# Antibody Fv substitutions against a DUF2188 protein

The target is a DUF2188 domain-containing protein from Mycobacteriaceae: MTAKWDVVVVAPFEQGIERPSDEDLQSTTIDGADEADARQMYAEKLQAAGVQRHTAVQLRCDGRIIEQWPG

The starting Fv, with its heavy chain (HC) and light chain (LC) each numbered sequentially: VH: EVQLQQSGAELVKPGASVKISCKASGYTFTDDSMNWVKQSRGKSLEWIGYIYPSSGYTNYNQRFKGKATLTVDKSSSTAYIQLNSLTSEDSAVYYCARQAEKKTLLMDYWGQGTSVTVSS VL: DIVMTQTTSSLSASLGDRVTISCRASQDIYDRVNWYQQKPDGTVKLLLYYTNKLQSGVPSRFSGSGSGTDYSLTISNLEPEDIATYYCQQNYPMPPTFGGGTKLEIK

All structures, and all verdicts on whether a change strengthens, weakens or maintains binding, come from computation rather than measurement.

1. What does HC Gln99Gly/LC Tyr30Gly do to the starting design, where the glutamine rests against target Glu67 and the tyrosine covers target Gly50 and Val51? Predicted affinity falls sharply. No reliable binding mode emerges, probably because glycine removes both side-chain contacts and loosens the loops.

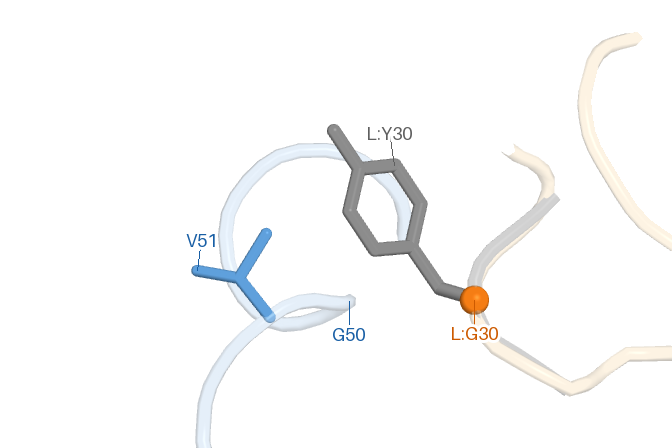
LC Tyr30Gly is overlaid on the earlier pose near target Gly50 and Val51, with the old side chain gray, the new residue orange and the target blue. Dashes in these pictures mark polar contacts in a single prediction; only those that persist from model to model count as bonds in the text.

2. HC Tyr57 lies against target Glu35, Ala36 and Arg39, while LC Tyr92 touches target Gln47 and hydrogen-bonds to its backbone. How does HC Tyr57Arg/LC Tyr92Gly fare? It is expected to be a much weaker binder, and its placement is uncertain. Repulsion from target Arg39, the loss of two rings, or both could be responsible.

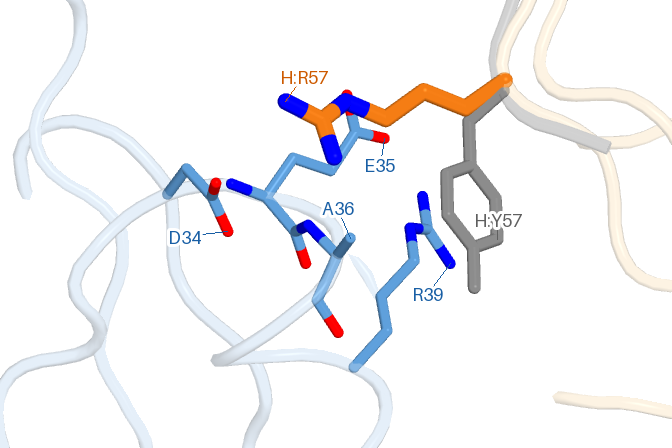
HC Tyr57Arg is overlaid on the earlier pose beside target Glu35, Ala36 and Arg39.

3. What follows from HC Lys102Phe, given that the lysine lies along target Ile65 and Ile66 and pairs backbone to backbone with target Gln68? Predicted binding is weaker. Phenylalanine keeps the backbone bond and the Ile65 contact but leans on Gln68 instead of Ile66. A flexible chain may follow this strand better than a rigid ring.

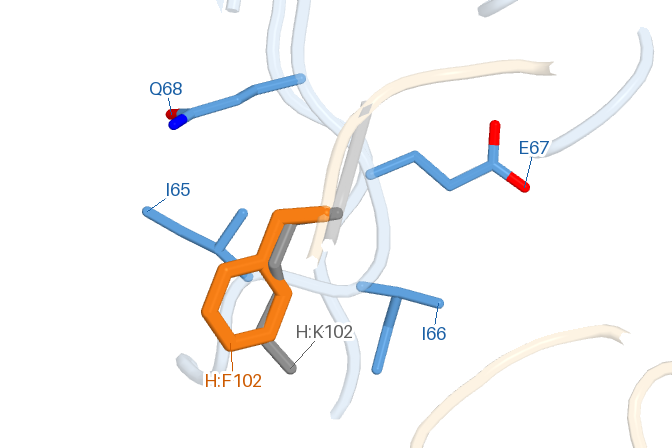
HC Lys102Phe is shown with target Ile65, Ile66, Glu67 and Gln68.

4. HC Ser55 hydrogen-bonds to target Glu35, and HC Thr104 to target Tyr42 and Glu67. What is the effect of HC Ser55Ala/HC Thr104Ile? The pair is computed to be highly unfavorable. No dependable pose is found, plausibly because neither new side chain has a hydroxyl to make those bonds.

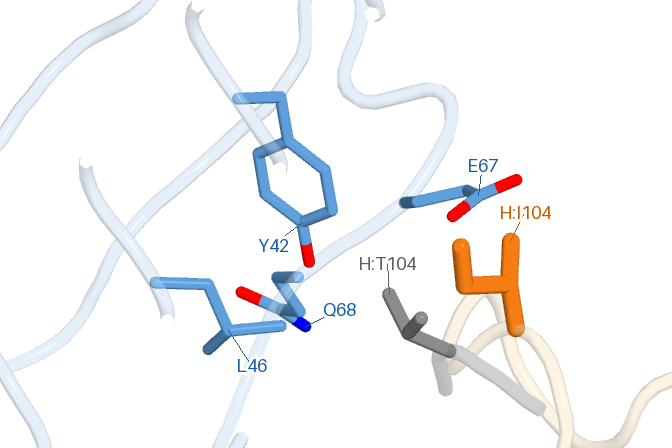
HC Thr104Ile is overlaid on the earlier pose among target Tyr42, Leu46, Glu67 and Gln68.

5. HC Tyr52 contacts target Arg39 and Ile66, and LC Tyr30 covers target Gly50 and Val51. How does HC Tyr52Trp/LC Tyr30Leu compare? Predicted affinity falls. In a shifted pose, tryptophan meets target Arg39 and Glu67, while leucine only grazes target Val51, Gln52 and Arg53. The hydrogen bonds from HC Tyr50 to target Arg39 and from HC Ser55 to target Glu35 disappear, although HC Ser54 now bonds to Glu35. The altered side-chain shapes seem to unsettle neighboring contacts.

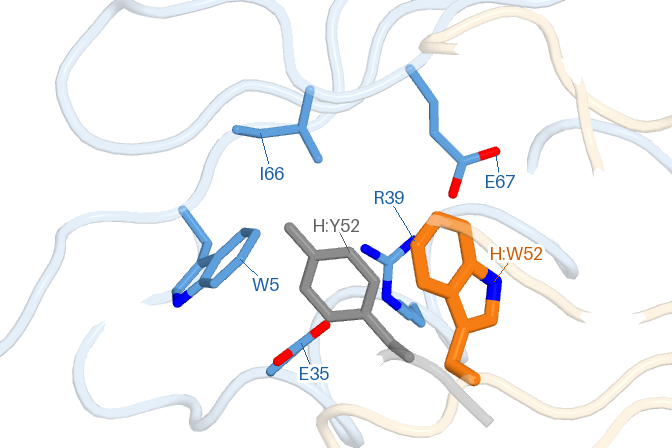
HC Tyr52Trp is shown with target Trp5, Glu35, Arg39, Ile66 and Glu67.

6. What happens with HC Ser33Gly/LC Tyr30Ser, which replaces a serine brushing target Glu67 and the ring over target Gly50 and Val51? The mutant is predicted to impair binding severely and cannot be placed with confidence. Serine is probably too small to cover that helical patch, though the glycine may also contribute.

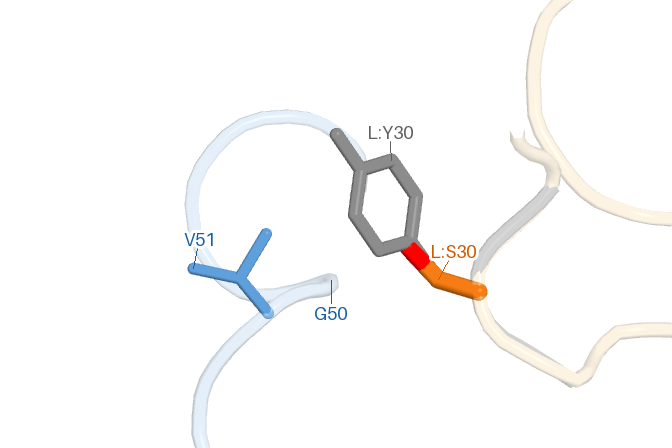
LC Tyr30Ser is overlaid on the earlier pose near target Gly50 and Val51.

7. How does HC Ser33Asn fare alone, where the serine scarcely reaches target Glu67? It is computed to be unfavorable. Asparagine bonds to the backbone of target Ile66, and the pose moves, adding hydrogen bonds from HC Tyr50 to target Glu67 and from HC Tyr52 to target Arg64. However, HC Tyr57 leaves target Glu35 and Ala36, and HC Gln99 leaves target Glu67. The lost packing apparently outweighs the new bonds.

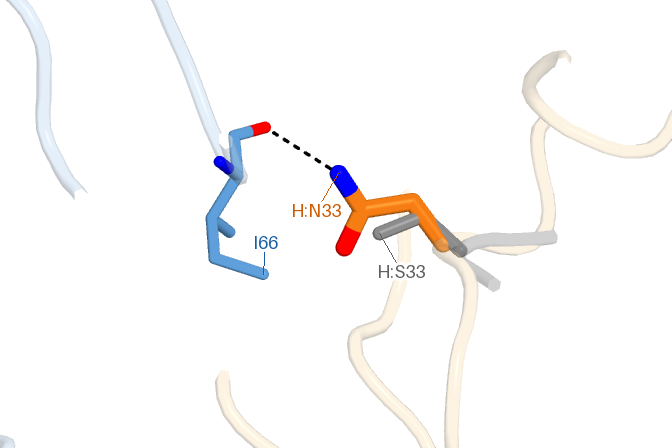
HC Ser33Asn is shown beside target Ile66, with the earlier binder overlaid on the new pose.

8. What does LC Tyr92Asp do, replacing the ring that touches target Gln47 and bonds to its backbone? Predicted binding is far weaker, with no trustworthy pose. A short, charged side chain likely suits this largely nonpolar patch poorly.

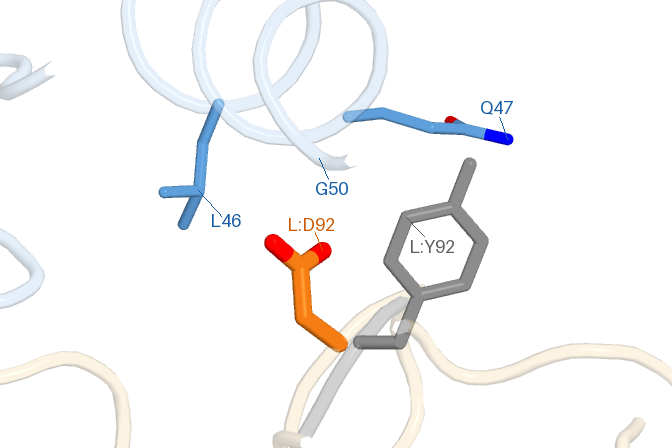
LC Tyr92Asp is overlaid on the earlier pose near target Leu46, Gln47 and Gly50.

9. HC Tyr50 hydrogen-bonds to target Arg39, while LC Arg32 lies against target Leu46 and Trp69 and bonds to the Leu46 backbone. What comes of HC Tyr50Trp/LC Arg32Met? Predicted affinity drops steeply. The binding mode is unresolved, but losing the hydroxyl and the guanidinium group may remove polar anchors on both chains.

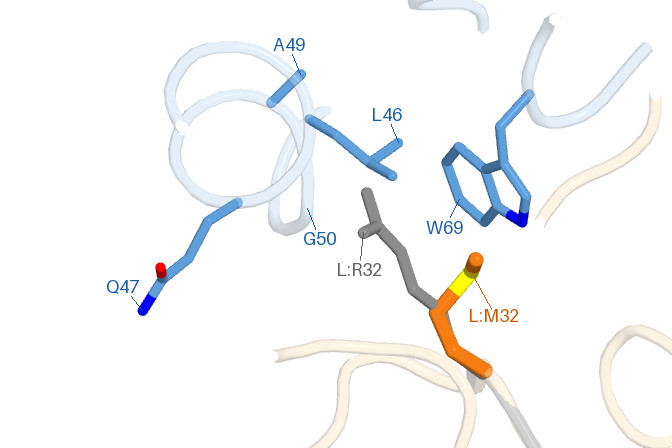
LC Arg32Met is overlaid on the earlier pose near target Leu46, Gly50 and Trp69.

10. LC Tyr92 touches target Gln47 and bonds to its backbone, whereas LC Pro96 has no persistent target contact. How does LC Tyr92Phe/LC Pro96Thr compare? It is predicted to improve binding and replaces the start as the working design. Phenylalanine nestles against target Gln47, Gly50, Val51 and Trp69, while threonine makes no lasting contact. HC Tyr50 gains a bond to target Glu67, although packing is lost between HC Tyr57 and target Ala36 and between HC Thr104 and target Tyr42. Without its hydroxyl the ring may settle more fully into the patch, but the threonine could also help indirectly.

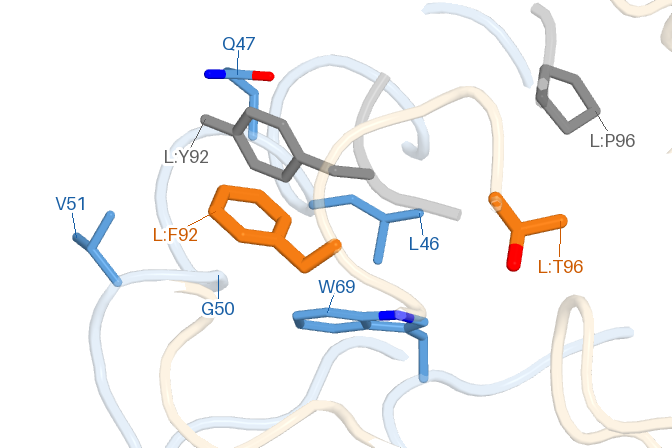
LC Tyr92Phe/LC Pro96Thr is shown with target Leu46, Gln47, Gly50, Val51 and Trp69.

11. What is the effect of HC Ser55Lys/HC Lys103His, where the serine bonds to target Glu35 and the original lysine touches target Gly71? The mutant is expected to be a far weaker binder. Histidine retains the Gly71 contact, but HC Lys55 finds no stable partner. The pose shifts, bringing HC Tyr52 from target Ile66 to Arg39 and breaking the bond between HC Tyr50 and target Glu67. Despite its complementary charge, lysine may be too long to replace serine here.

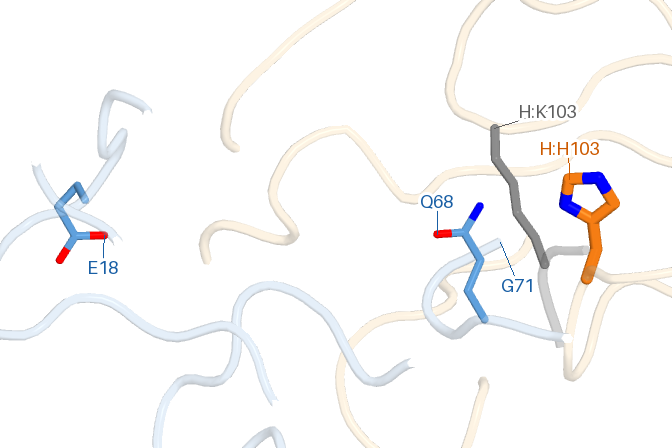
HC Lys103His is shown with target Glu18, Gln68 and Gly71.

12. HC Ser33 brushes target Glu67, and LC Phe92 contacts target Gln47, Gly50, Val51 and Trp69. What does HC Ser33Thr/LC Phe92Tyr do? Predicted affinity falls. Threonine still only grazes Glu67, while tyrosine regains the bond to the Gln47 backbone but gives up Val51 and Trp69. Among other rearrangements, HC Thr104 loses a backbone bond with target Gln68. The tyrosine hydroxyl may draw the ring off its nonpolar seat, though its effect is not isolated.

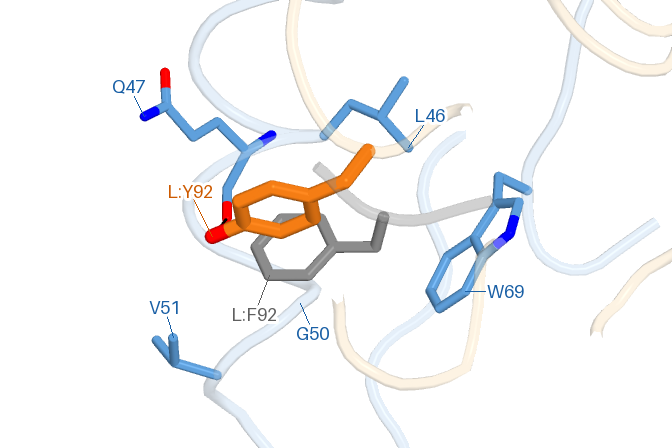
LC Phe92Tyr is shown with target Leu46, Gln47, Gly50, Val51 and Trp69.

13. What follows from LC Asn52Ser, at a position with no consistent target contact? Predicted binding is stronger, and the substitution joins the working design. Serine makes no steady contact either, but a backbone hydrogen bond appears between HC Glu101 and target Gln68. The effect may be indirect, since local contacts do not explain it.

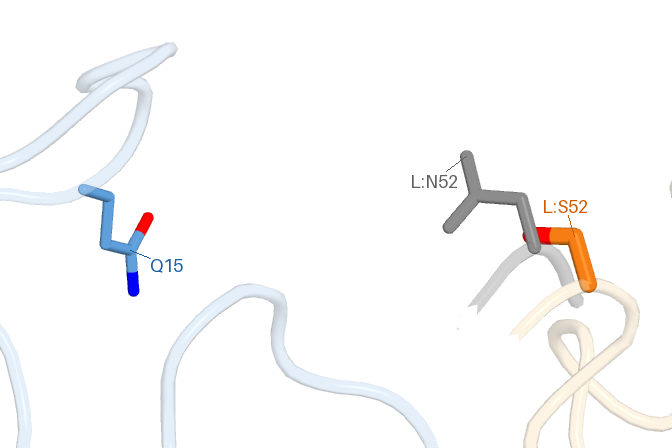
LC Asn52Ser is shown with target Gln15.

14. LC Arg32 now lies against target Gly50 and Trp69 and bonds to the Gly50 backbone, while LC Phe92 contacts target Gln47, Gly50, Val51 and Trp69. How does LC Arg32Glu/LC Phe92Tyr fare? It is computed to be strongly unfavorable. Glutamate bonds to target Trp69 and touches Pro70, while tyrosine keeps only Gly50 and Trp69. The bond between HC Glu101 and target Gln68 also goes. Glutamate cannot donate a hydrogen bond to a backbone carbonyl, which may explain part of the loss.

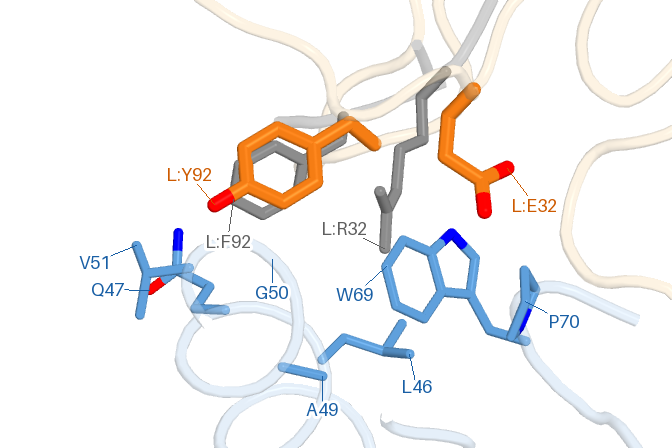
LC Arg32Glu/LC Phe92Tyr is shown with target Gly50, Val51, Trp69 and Pro70.

15. What happens with HC Tyr52Lys/LC Phe92Trp, replacing one ring on target Ile66 and another among target Gln47, Gly50, Val51 and Trp69? Predicted affinity falls greatly, and no convincing pose remains. Lysine may cover Ile66 poorly, and tryptophan may be too bulky for the phenylalanine's site.

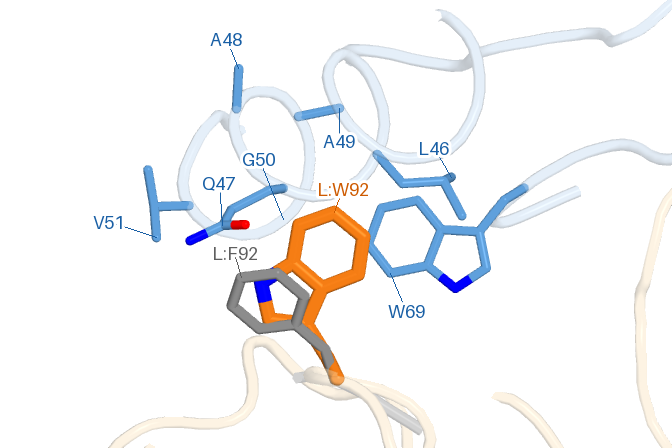
LC Phe92Trp is overlaid on the earlier pose near target Gln47, Gly50, Val51 and Trp69.

16. HC Gln99 rests on target Glu67, and LC Phe92 spans target Gln47, Gly50, Val51 and Trp69. What comes of HC Gln99Ser/LC Phe92Tyr? The pair is predicted to impair binding substantially. Serine has no lasting contact, tyrosine holds only Val51, and HC Glu101 loses its bond to target Gln68. Serine is probably too short to reach Glu67, compounding the reduced ring packing.

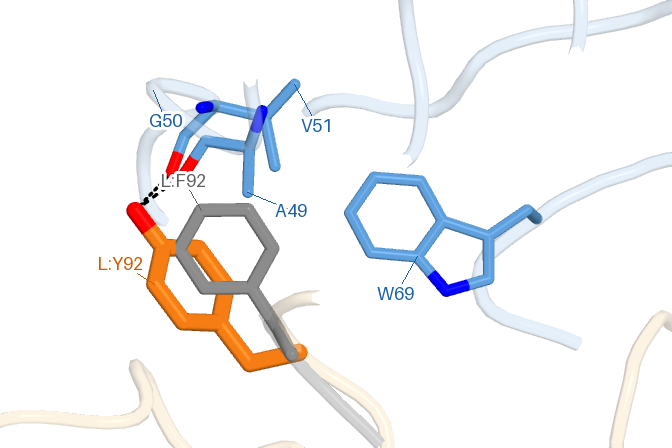
LC Phe92Tyr is shown near target Ala49, Gly50, Val51 and Trp69, with the earlier binder overlaid on the new pose.

17. How does HC Ser55Lys/LC Phe92Leu compare, changing the serine bonded to target Glu35 and the ring against target Gln47, Gly50, Val51 and Trp69? Predicted binding is much weaker. Lysine lacks a steady partner, and leucine touches target Leu46 and Trp69. As the pose moves, HC Gln99 gains a bond to target Glu67, but HC Tyr50 loses that residue and HC Tyr52 leaves target Ile66. Both the missing serine bond and leucine's smaller surface may matter.

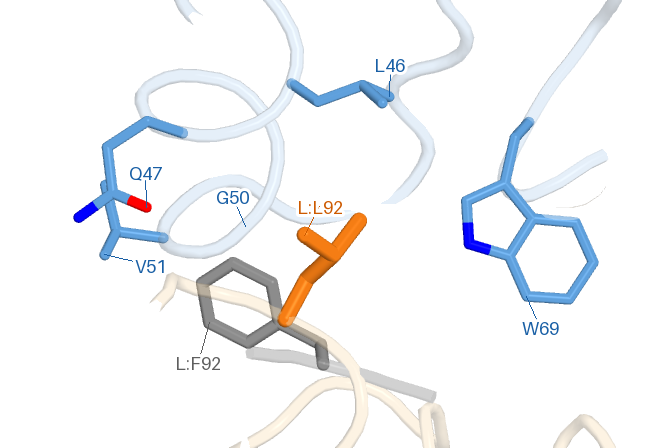
LC Phe92Leu is shown with target Leu46, Gln47, Gly50, Val51 and Trp69.

The best design overall is mutant 13, carrying LC Asn52Ser/LC Tyr92Phe/LC Pro96Thr. It is expected to be a much stronger binder than the start, with moderate confidence in its modelled interface.

Its sequence is: VH: EVQLQQSGAELVKPGASVKISCKASGYTFTDDSMNWVKQSRGKSLEWIGYIYPSSGYTNYNQRFKGKATLTVDKSSSTAYIQLNSLTSEDSAVYYCARQAEKKTLLMDYWGQGTSVTVSS VL: DIVMTQTTSSLSASLGDRVTISCRASQDIYDRVNWYQQKPDGTVKLLLYYTSKLQSGVPSRFSGSGSGTDYSLTISNLEPEDIATYYCQQNFPMPTTFGGGTKLEIK

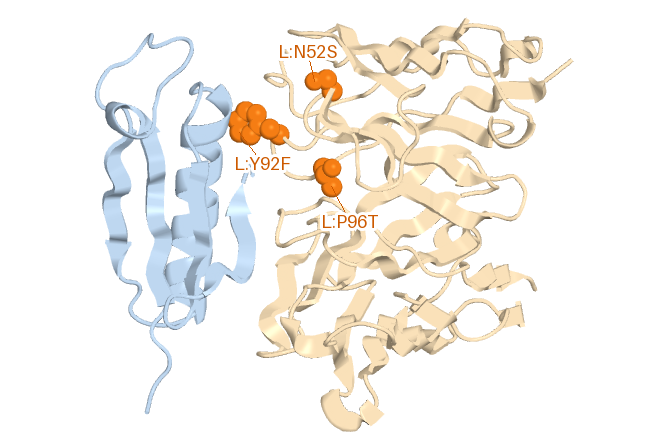
The final complex is shown with the target pale blue, the binder pale orange and the side chains that differ from the start as orange spheres.

On the light chain, the predictions favor phenylalanine at LC 92, bridging target Gln47, Gly50, Val51 and Trp69. Beside it they favor a tyrosine ring at LC 30 over target Gly50 and Val51, and a long hydrogen-bond donor, LC Arg32, reaching the helix backbone. LC Ser52 is preferred despite lacking steady contact, while the contribution of LC Thr96 cannot be separated from that of LC Phe92.

On the heavy chain, they favor small hydroxyl side chains at HC 55 for target Glu35 and at HC 104 for target Tyr42 and Glu67. Tyrosines at HC 50, 52 and 57 meet target Glu67, Ile66 and Arg39 respectively, and HC Gln99 also reaches Glu67. Flexible HC Lys102 follows target Ile65 and Ile66, while its loop makes backbone bonds with target Gln68.

The predictions disfavor aspartate at LC 92, phenylalanine at HC 102 and asparagine at HC 33, each tested alone. Paired substitutions argue less directly against removing or enlarging interface rings, placing lysine at HC 55, shortening HC Gln99 and replacing LC Arg32. Overall, they favor preserving broad packing over adding a hydrogen bond that displaces it.